Side-chain choices in a minibinder against a DUF86 domain-containing protein

The starting design is a helical minibinder of 73 residues, and it has no reliably predicted position on its target, a DUF86 domain-containing protein from Hyphomicrobiales. All structures and binding outcomes here are computed predictions, not laboratory measurements.

Target sequence: MMRRNPLVAVFDIETAIAGIVESTKDKTFAAFHSDWLLRHGVQRGIEIISEAARRLPPEVLAFHPDIPWPKIRAVGNILRHEYQSVSDEIIWSVVQNDLPELRRVMAEIRVRLEAGLE

Starting design: SPAALRRGRTLFDAAAFVSWALAQRQERGISGPDTRELEEIKRDAERMFENGASDEATERLAERADAALERVQ

Folding the sequences together gives this model.
């Protein structure tokens, strides 16, 4: 069996990134920091990304070995377990600096999977 | 501040990589000195999150994490 259905995980990641990016575009850190609902929504979105990344098979991850998949797969647990220690600035940095590259990579993975190239 | 954010990201990234390695080792039933070192690194990162840390202490933790992770891969 070469393939589970990793496209579900890819779509979950892409959907979460798109929601975070759309909700945070045109916002400053100050606006983010003062918006209780936005902060919790962004955190939950990152947890969804982390959980879905755990469902990606190794052959899919190997398409992009420069992406720190172990970190991505673990970050959701850190946010749940250590949230009171993780500052809004760090979460904002993940959104601003990490998610755009991940979004591009996920689109490339989706195209490869849809083409049947595993 | 930019320096405080850099220190926070360094600690956060180190904790994430170490936590992932510990979860893998727990799933496989692997214990011993390498597992204990990873556990200690994780606890030190958590204390540094709470108490603050100098640039020097943060970099030493990151180097410790990198070395310990290389030993278990």
């Amino acid at each position: 069996m070469m393939r589970r259905n990793p496209l579900v995980a890819v779509f979950d990641i892409e959907t979460a990134i798109a929601g975070i990016v759309e909700s945070t575009k045109d916002k400053t850190f100050a606006a983010f920091h003062s918006d209780w609902l936005l902060r919790h929504g962004v955190q939950r979105g990152i947890e969804i990304i982390s959980e879905a990344a755990r469902r990606l098979p190794p052959e899919v991850l190997a398409f992009h070995p420069d992406i720190p998949w172990p970190k991505i797969r673990a970050v959701g647990n850190i946010l749940r377990h250590e949230y009171q220690s993780v500052s809004d600035e760090i979460i904002w940095s993940v959104v601003q600096n990490d998610l755009p590259e991940l979004r591009r990579v996920m689109a490339e993975i989706r195209v490869r999977l849809e083409a049947g190239l595993e | 501040s930019p320096a405080a954010l850099r220190r926070g990201r360094t600690l956060f990234d180190a904790a994430a990589f170490v936590s992932w390695a510990l979860a893998q080792r727990q799933e496989r039933g692997i214990s011993g000195p390498d597992t204990r070192e990873l556990e200690e690194i994780k606890r030190d990162a958590e204390r540094m999150f709470e108490n603050g840390a100098s640039d020097e202490a943060t970099e030493r933790l990151a180097e410790r994490a990198d070395a310990a992770l290389e030993r278990v891969q």

Each mutant is made from the working design, meaning the best binder so far, and is compared with it. Mutations are always in the binder.

1. A15S adds a hydroxyl to a small side chain in helix 1, where the alanine has no dependable target contacts. The predicted consequence for complex formation is essentially no difference. The binder's placement remains uncertain, and the working design keeps A15.

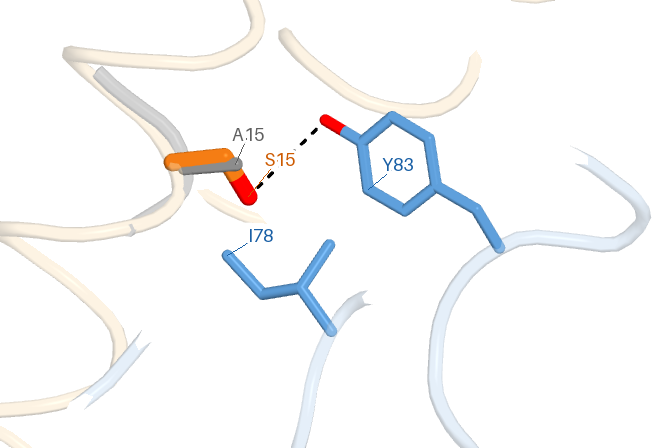
A15S near target I78 and Y83, with the old side chain in gray, the new one in orange and target residues in blue. In every panel, a dashed line is a polar contact in that particular model; only those that persist from model to model count as bonds in the text.

2. R9L replaces a long, positively charged side chain in helix 1, its partners unresolved, with a hydrophobic one. Compared with the working design, the mutant shows looser predicted binding. Losing the charge may matter, but neither model is firm enough to show how. R9 stays.

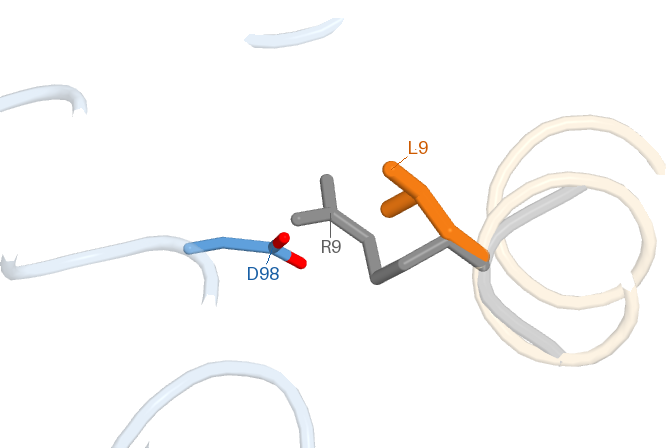
R9L with target D98, the old binder superimposed on the new pose.

3. F17Q and W20V remove two aromatic side chains from helix 1, neither with established contacts. Swapping them in is expected to leave a weaker binder. The mutant also lacks a settled position. Less nonpolar surface to bury is a plausible cause, though the cost cannot be divided between the mutations. Both are dropped.

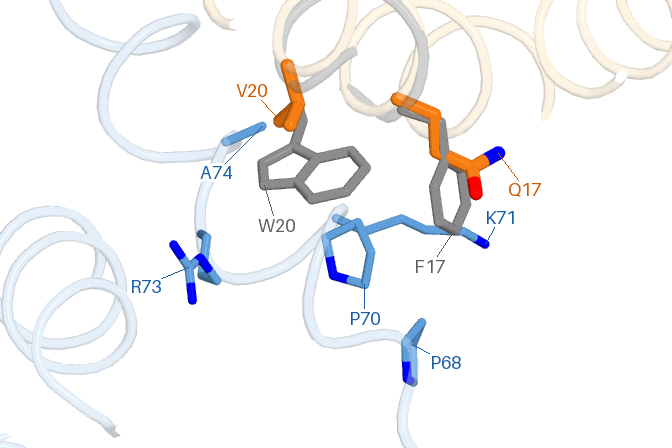
F17Q and W20V with target P68, P70, K71, R73 and A74.

4. F12Y adds a hydroxyl to a ring in helix 1, and F49P puts proline into helix 2; what either phenylalanine touches is uncertain. The computed effect on complex formation is a loss. No trustworthy interface emerges. Proline lacks the backbone NH that a helix uses for hydrogen bonding and may distort helix 2, but the tyrosine could also contribute. Neither is kept.

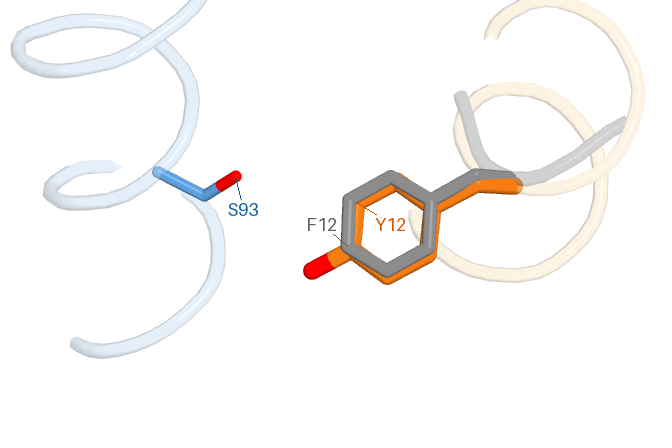
F12Y with target S93, the old binder overlaid on the new pose.

5. R9V exchanges the helix 1 arginine, still without assigned partners, for a short, branched side chain. Relative to the working design, it produces looser modelled binding. The placement is again doubtful, but the agreement with R9L suggests that this position benefits from arginine's charge or reach. R9 is retained.

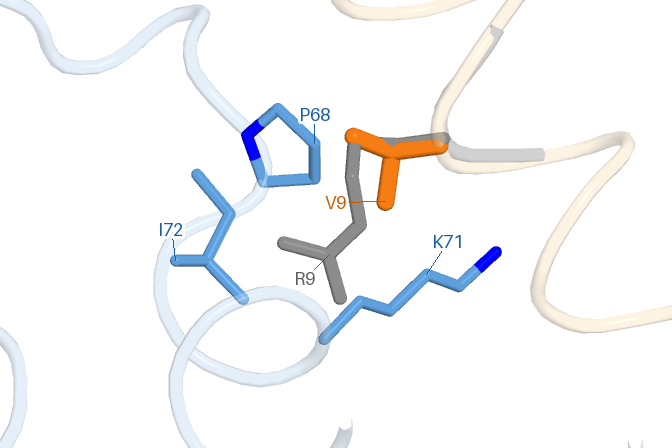
R9V with target P68, K71 and I72, the old binder superimposed on the new pose.

6. A15W greatly enlarges a helix 1 side chain, while F49Y makes a helix 2 ring more polar. Neither original residue has reliable contacts. The pair is predicted to make a weaker binder. With the mutant's position also unclear, contacts offer no explanation, and the working design is unchanged.

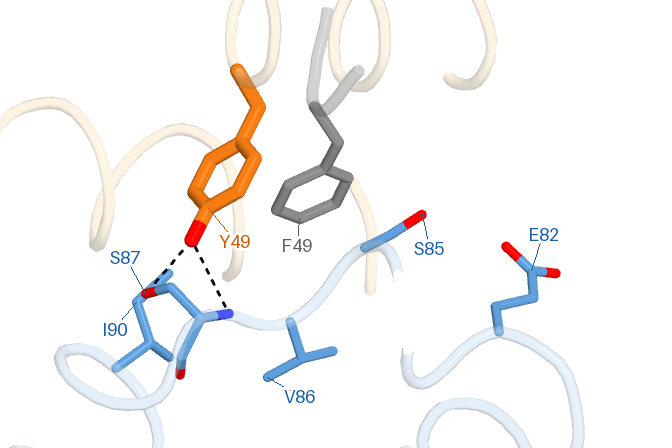
F49Y with target E82, S85, V86, S87 and I90.

7. F12L trades a helix 1 ring for a smaller aliphatic group, and P33E replaces a helix 2 proline with an acid, both at sites with undetermined partners. The predicted result for complex formation is a loss. The binder still finds no definite seat, and either mutation could be responsible. Both are set aside.

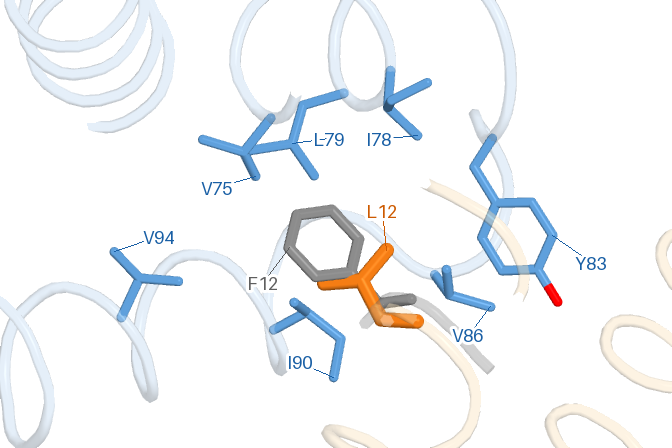
F12L with target V75, I78, L79, Y83, V86, I90 and V94.

8. R9S shortens and neutralizes one helix 1 side chain as A15M lengthens another; the original contacts are unknown. Against the working design, computed binding is looser. The arrangement remains uncertain. The result fits the other replacements of R9, although the methionine may share the blame, and neither mutation is adopted.

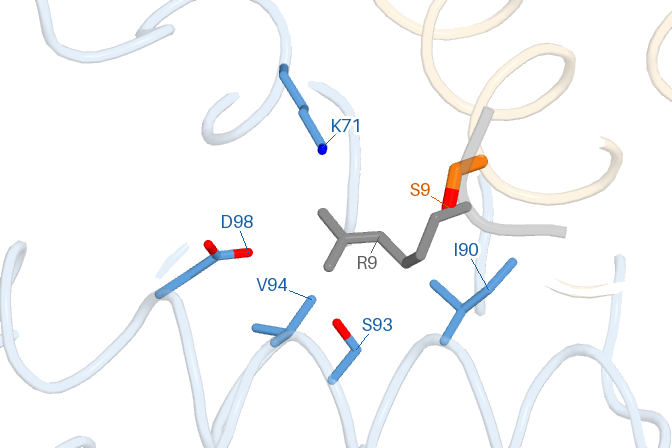
R9S with target K71, I90, S93, V94 and D98.

9. A16T and A23E replace two helix 1 alanines, neither with defined contacts, by threonine and glutamate. Swapping them in yields a stronger predicted binder. There is now a well-defined interface: T16 rests against target K71, A74, V75 and I78, and E23 forms a salt bridge with target R54. Either the packing or the charge pair could help locate the helix, and this mutant alone cannot separate them. It becomes the working design.

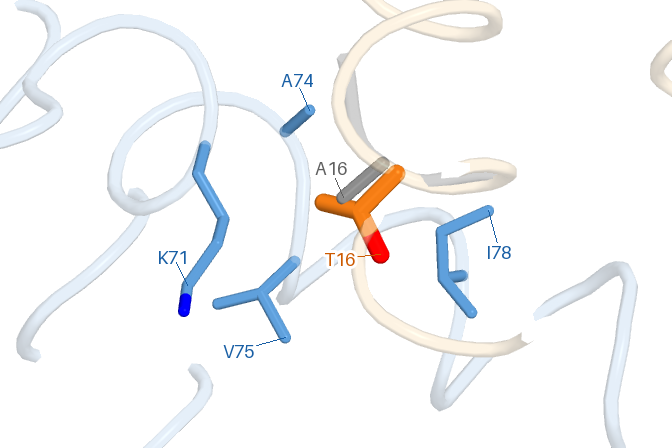
A16T with target K71, A74, V75 and I78.

10. F17S removes a helix 1 ring that lies against target P68, P70 and K71. The modelled consequence for complex formation is a loss. With serine, the binder can no longer be placed reliably. Proline rings and the hydrocarbon stem of lysine offer a nonpolar surface that phenylalanine can cover and a small polar residue probably cannot. F17 stays.

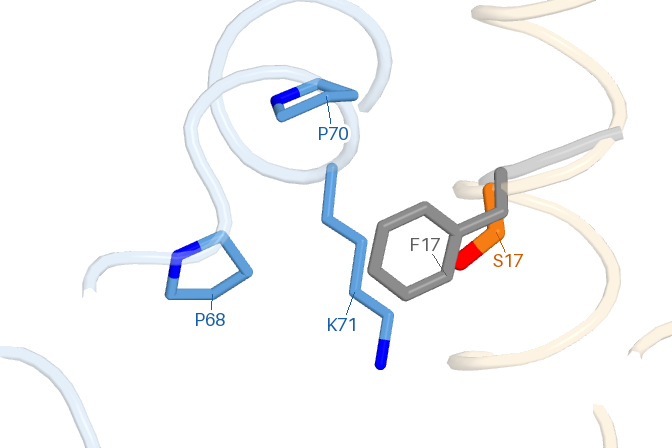
F17S with target P68, P70 and K71.

11. S19Y puts a large aromatic group in helix 1 where serine only grazes target I78 and E82. Compared with the working design, it produces looser predicted binding. The binding position becomes uncertain, perhaps because tyrosine is too large for the gap. A light contact need not mean spare room, and S19 is kept.

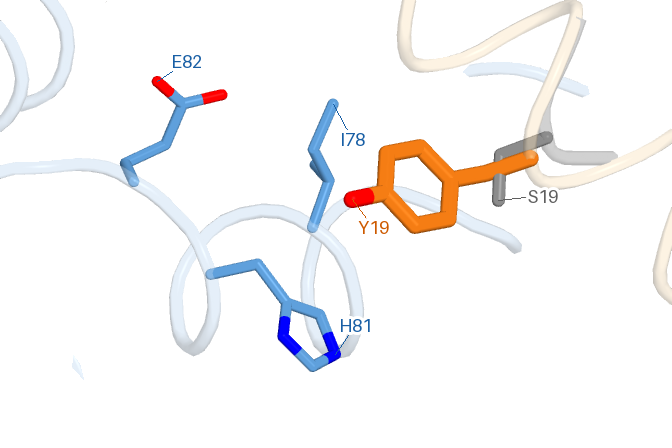
S19Y with target I78, H81 and E82.

12. F49M replaces a rigid helix 2 ring, in contact with target V86 and I90, with a flexible nonpolar chain. The swap is expected to make a stronger binder. M49 lies against target S85 instead. Elsewhere, binder S19 settles onto target I78 and binder E46 onto target E82, while binder T16 leaves target A74. Methionine's flexibility may let both helices seat more comfortably. F49M is carried forward.

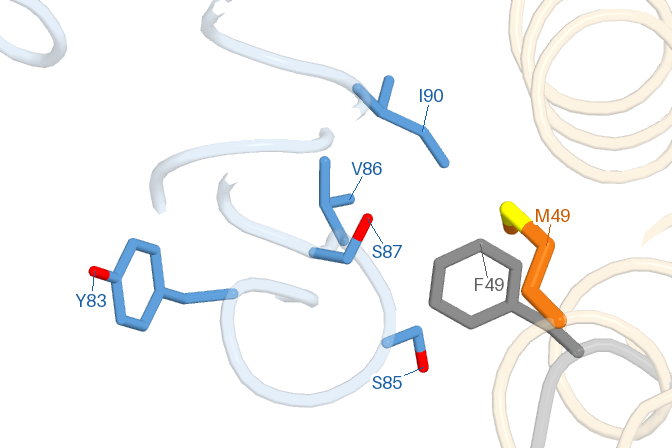
F49M with target Y83, S85, V86, S87 and I90.

13. T16A restores the original helix 1 alanine in place of a threonine that touches target K71, V75 and I78. The predicted consequence for complex formation is a large gain. A16 touches only target K71, and binder W20 loses contact with target A74, so added packing is not the explanation. Alanine favors a helix more than beta-branched threonine does, and it avoids holding a hydroxyl against nonpolar residues; either could help. The result also suggests that A23E drove the gain in mutant 9. A16 enters the working design.

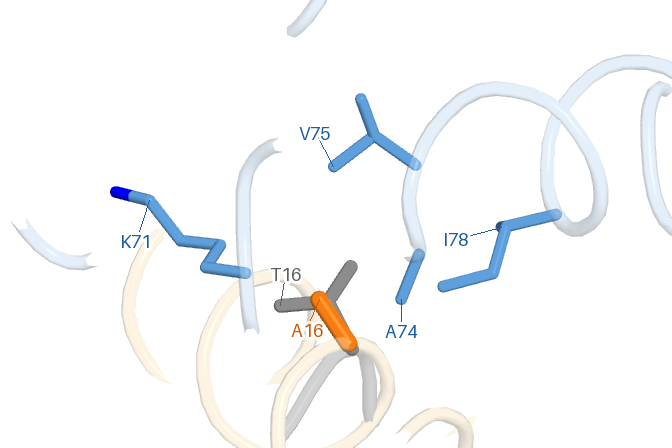
T16A with target K71, A74, V75 and I78.

14. W20Y and E23D shrink two helix 1 residues while preserving their chemical classes. W20 lies against target R54, P70 and R73, and E23 makes a salt bridge to target R54 and a hydrogen bond to target N77. Relative to the working design, computed binding is far looser. Y20 retains target P70 and R73 but loses R54, while D23 keeps the salt bridge and loses the hydrogen bond. Reduced reach is a likely cause, though the share of each mutation is unknown. Both are discarded.

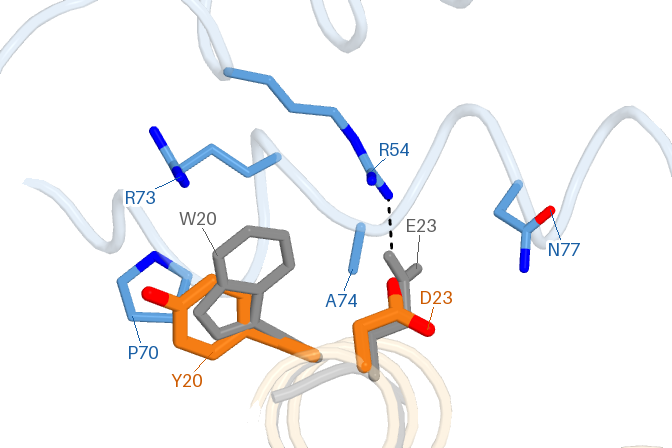
W20Y and E23D with target R54, P70, R73, A74 and N77.

15. R9M removes the charge from a helix 1 side chain while keeping much of its length. R9 now forms a salt bridge with target D98, touches and hydrogen-bonds to target S93, and sits near the positive charge of target K71. Swapping in methionine leaves a much weaker predicted binder. M9 meets target I90 and binder F12 gains contact with target K71, but the arginine's polar bonds are gone. They apparently outweigh any repulsion from the lysine, in keeping with the leucine, valine and serine mutants. R9 remains.

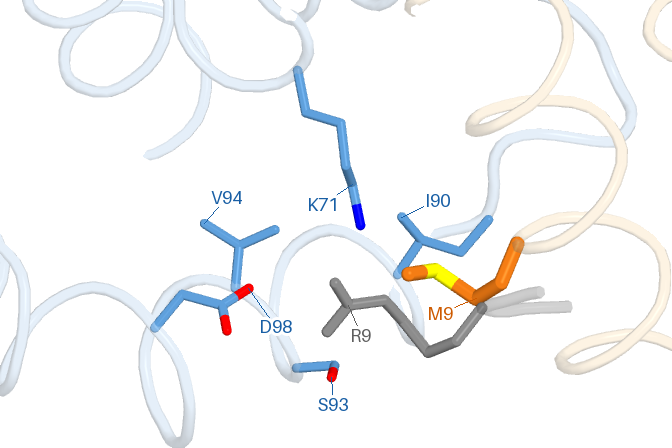
R9M with target K71, I90, S93, V94 and D98.

16. L5R introduces a positive charge early in helix 1, where leucine rests on target E89 and I90. The modelled effect on complex formation is a large loss. R5 merely brushes target E89, forms no salt bridge and gives up target I90. Nonpolar packing seems to matter more here than having an opposite charge nearby. L5 is kept.

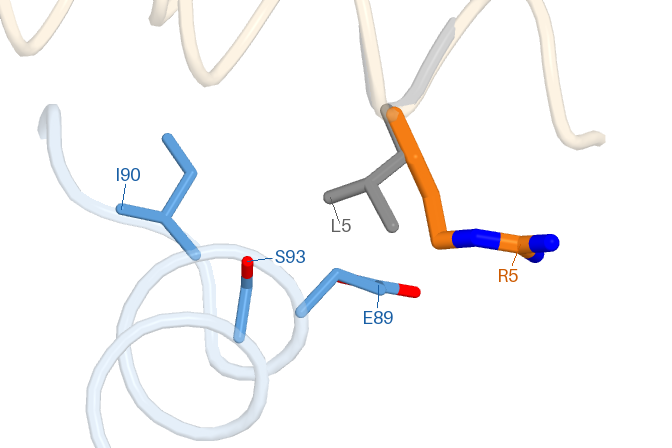
L5R with target E89, I90 and S93.

17. E46F replaces a helix 2 acid with an aromatic ring. E46 lies against target E82, which is also negative, and makes a backbone hydrogen bond with target S85. Compared with the working design, the mutant shows tighter predicted binding. F46 loses that hydrogen bond but covers target I78, E82 and S85. Binder M49 shifts from target S85 to V86, and binder E50 gains a hydrogen bond to target S85. Relief of charge repulsion and added nonpolar contact probably both help, and F46 is adopted.

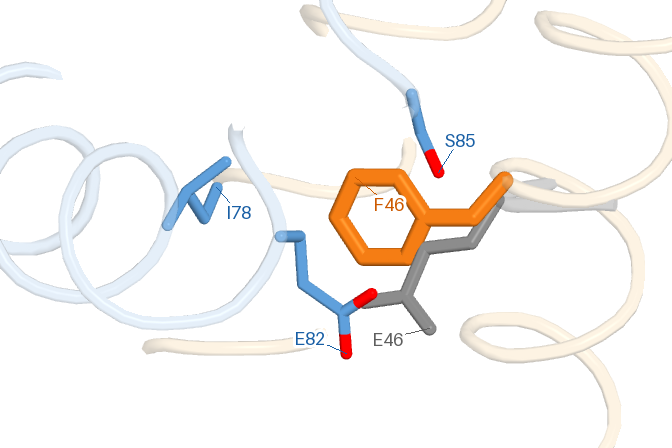
E46F with target I78, E82 and S85.

The best design overall is mutant 17, which differs from the start by A23E, E46F and F49M. It is predicted to bind far better than the starting design, and its interface is modelled with confidence.

Final design: SPAALRRGRTLFDAAAFVSWALEQRQERGISGPDTRELEEIKRDAFRMMENGASDEATERLAERADAALERVQ

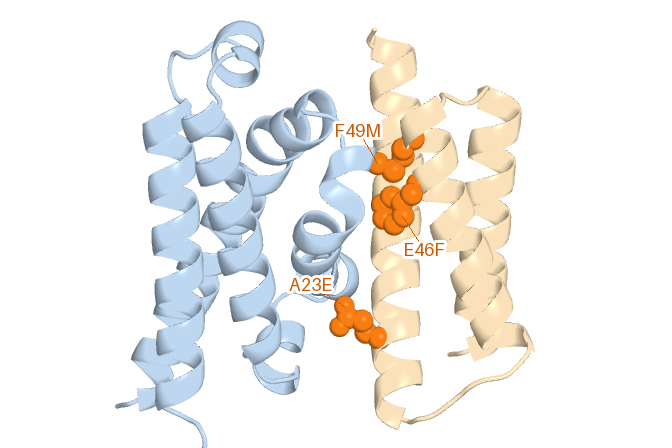
The whole final complex, with the target in pale blue, the binder in pale orange and the side chains changed by A23E, E46F and F49M as orange spheres.

The predictions favor a binder whose helix 1 carries most of the interface through nonpolar side chains. Binder L5 lies on target E89, I90 and S93, and binder F12 on target V75, V86 and I90. Further along, binder F17 covers target P68, P70 and K71, while the broad ring of binder W20 spans target R54, P70, R73 and A74. Between these large groups, the models favor small residues: alanine at 16 and serine at 19.

Complementary charges accompany this packing. Binder R9 pairs with target D98 and hydrogen-bonds to target S93, and binder E23 reaches both target R54 and N77. Binder D13 pairs with target K71, although no mutant tests its importance. On helix 2, the predictions favor an aromatic ring at 46 and a flexible methionine at 49, with binder E50 supplying a hydrogen bond to target S85.

The models disfavor an uncharged residue at binder position 9, arginine at 5, threonine at 16, a small polar residue at 17, a bulky ring at 19, shortening 20 and 23 together, and an acid at 46 facing target E82.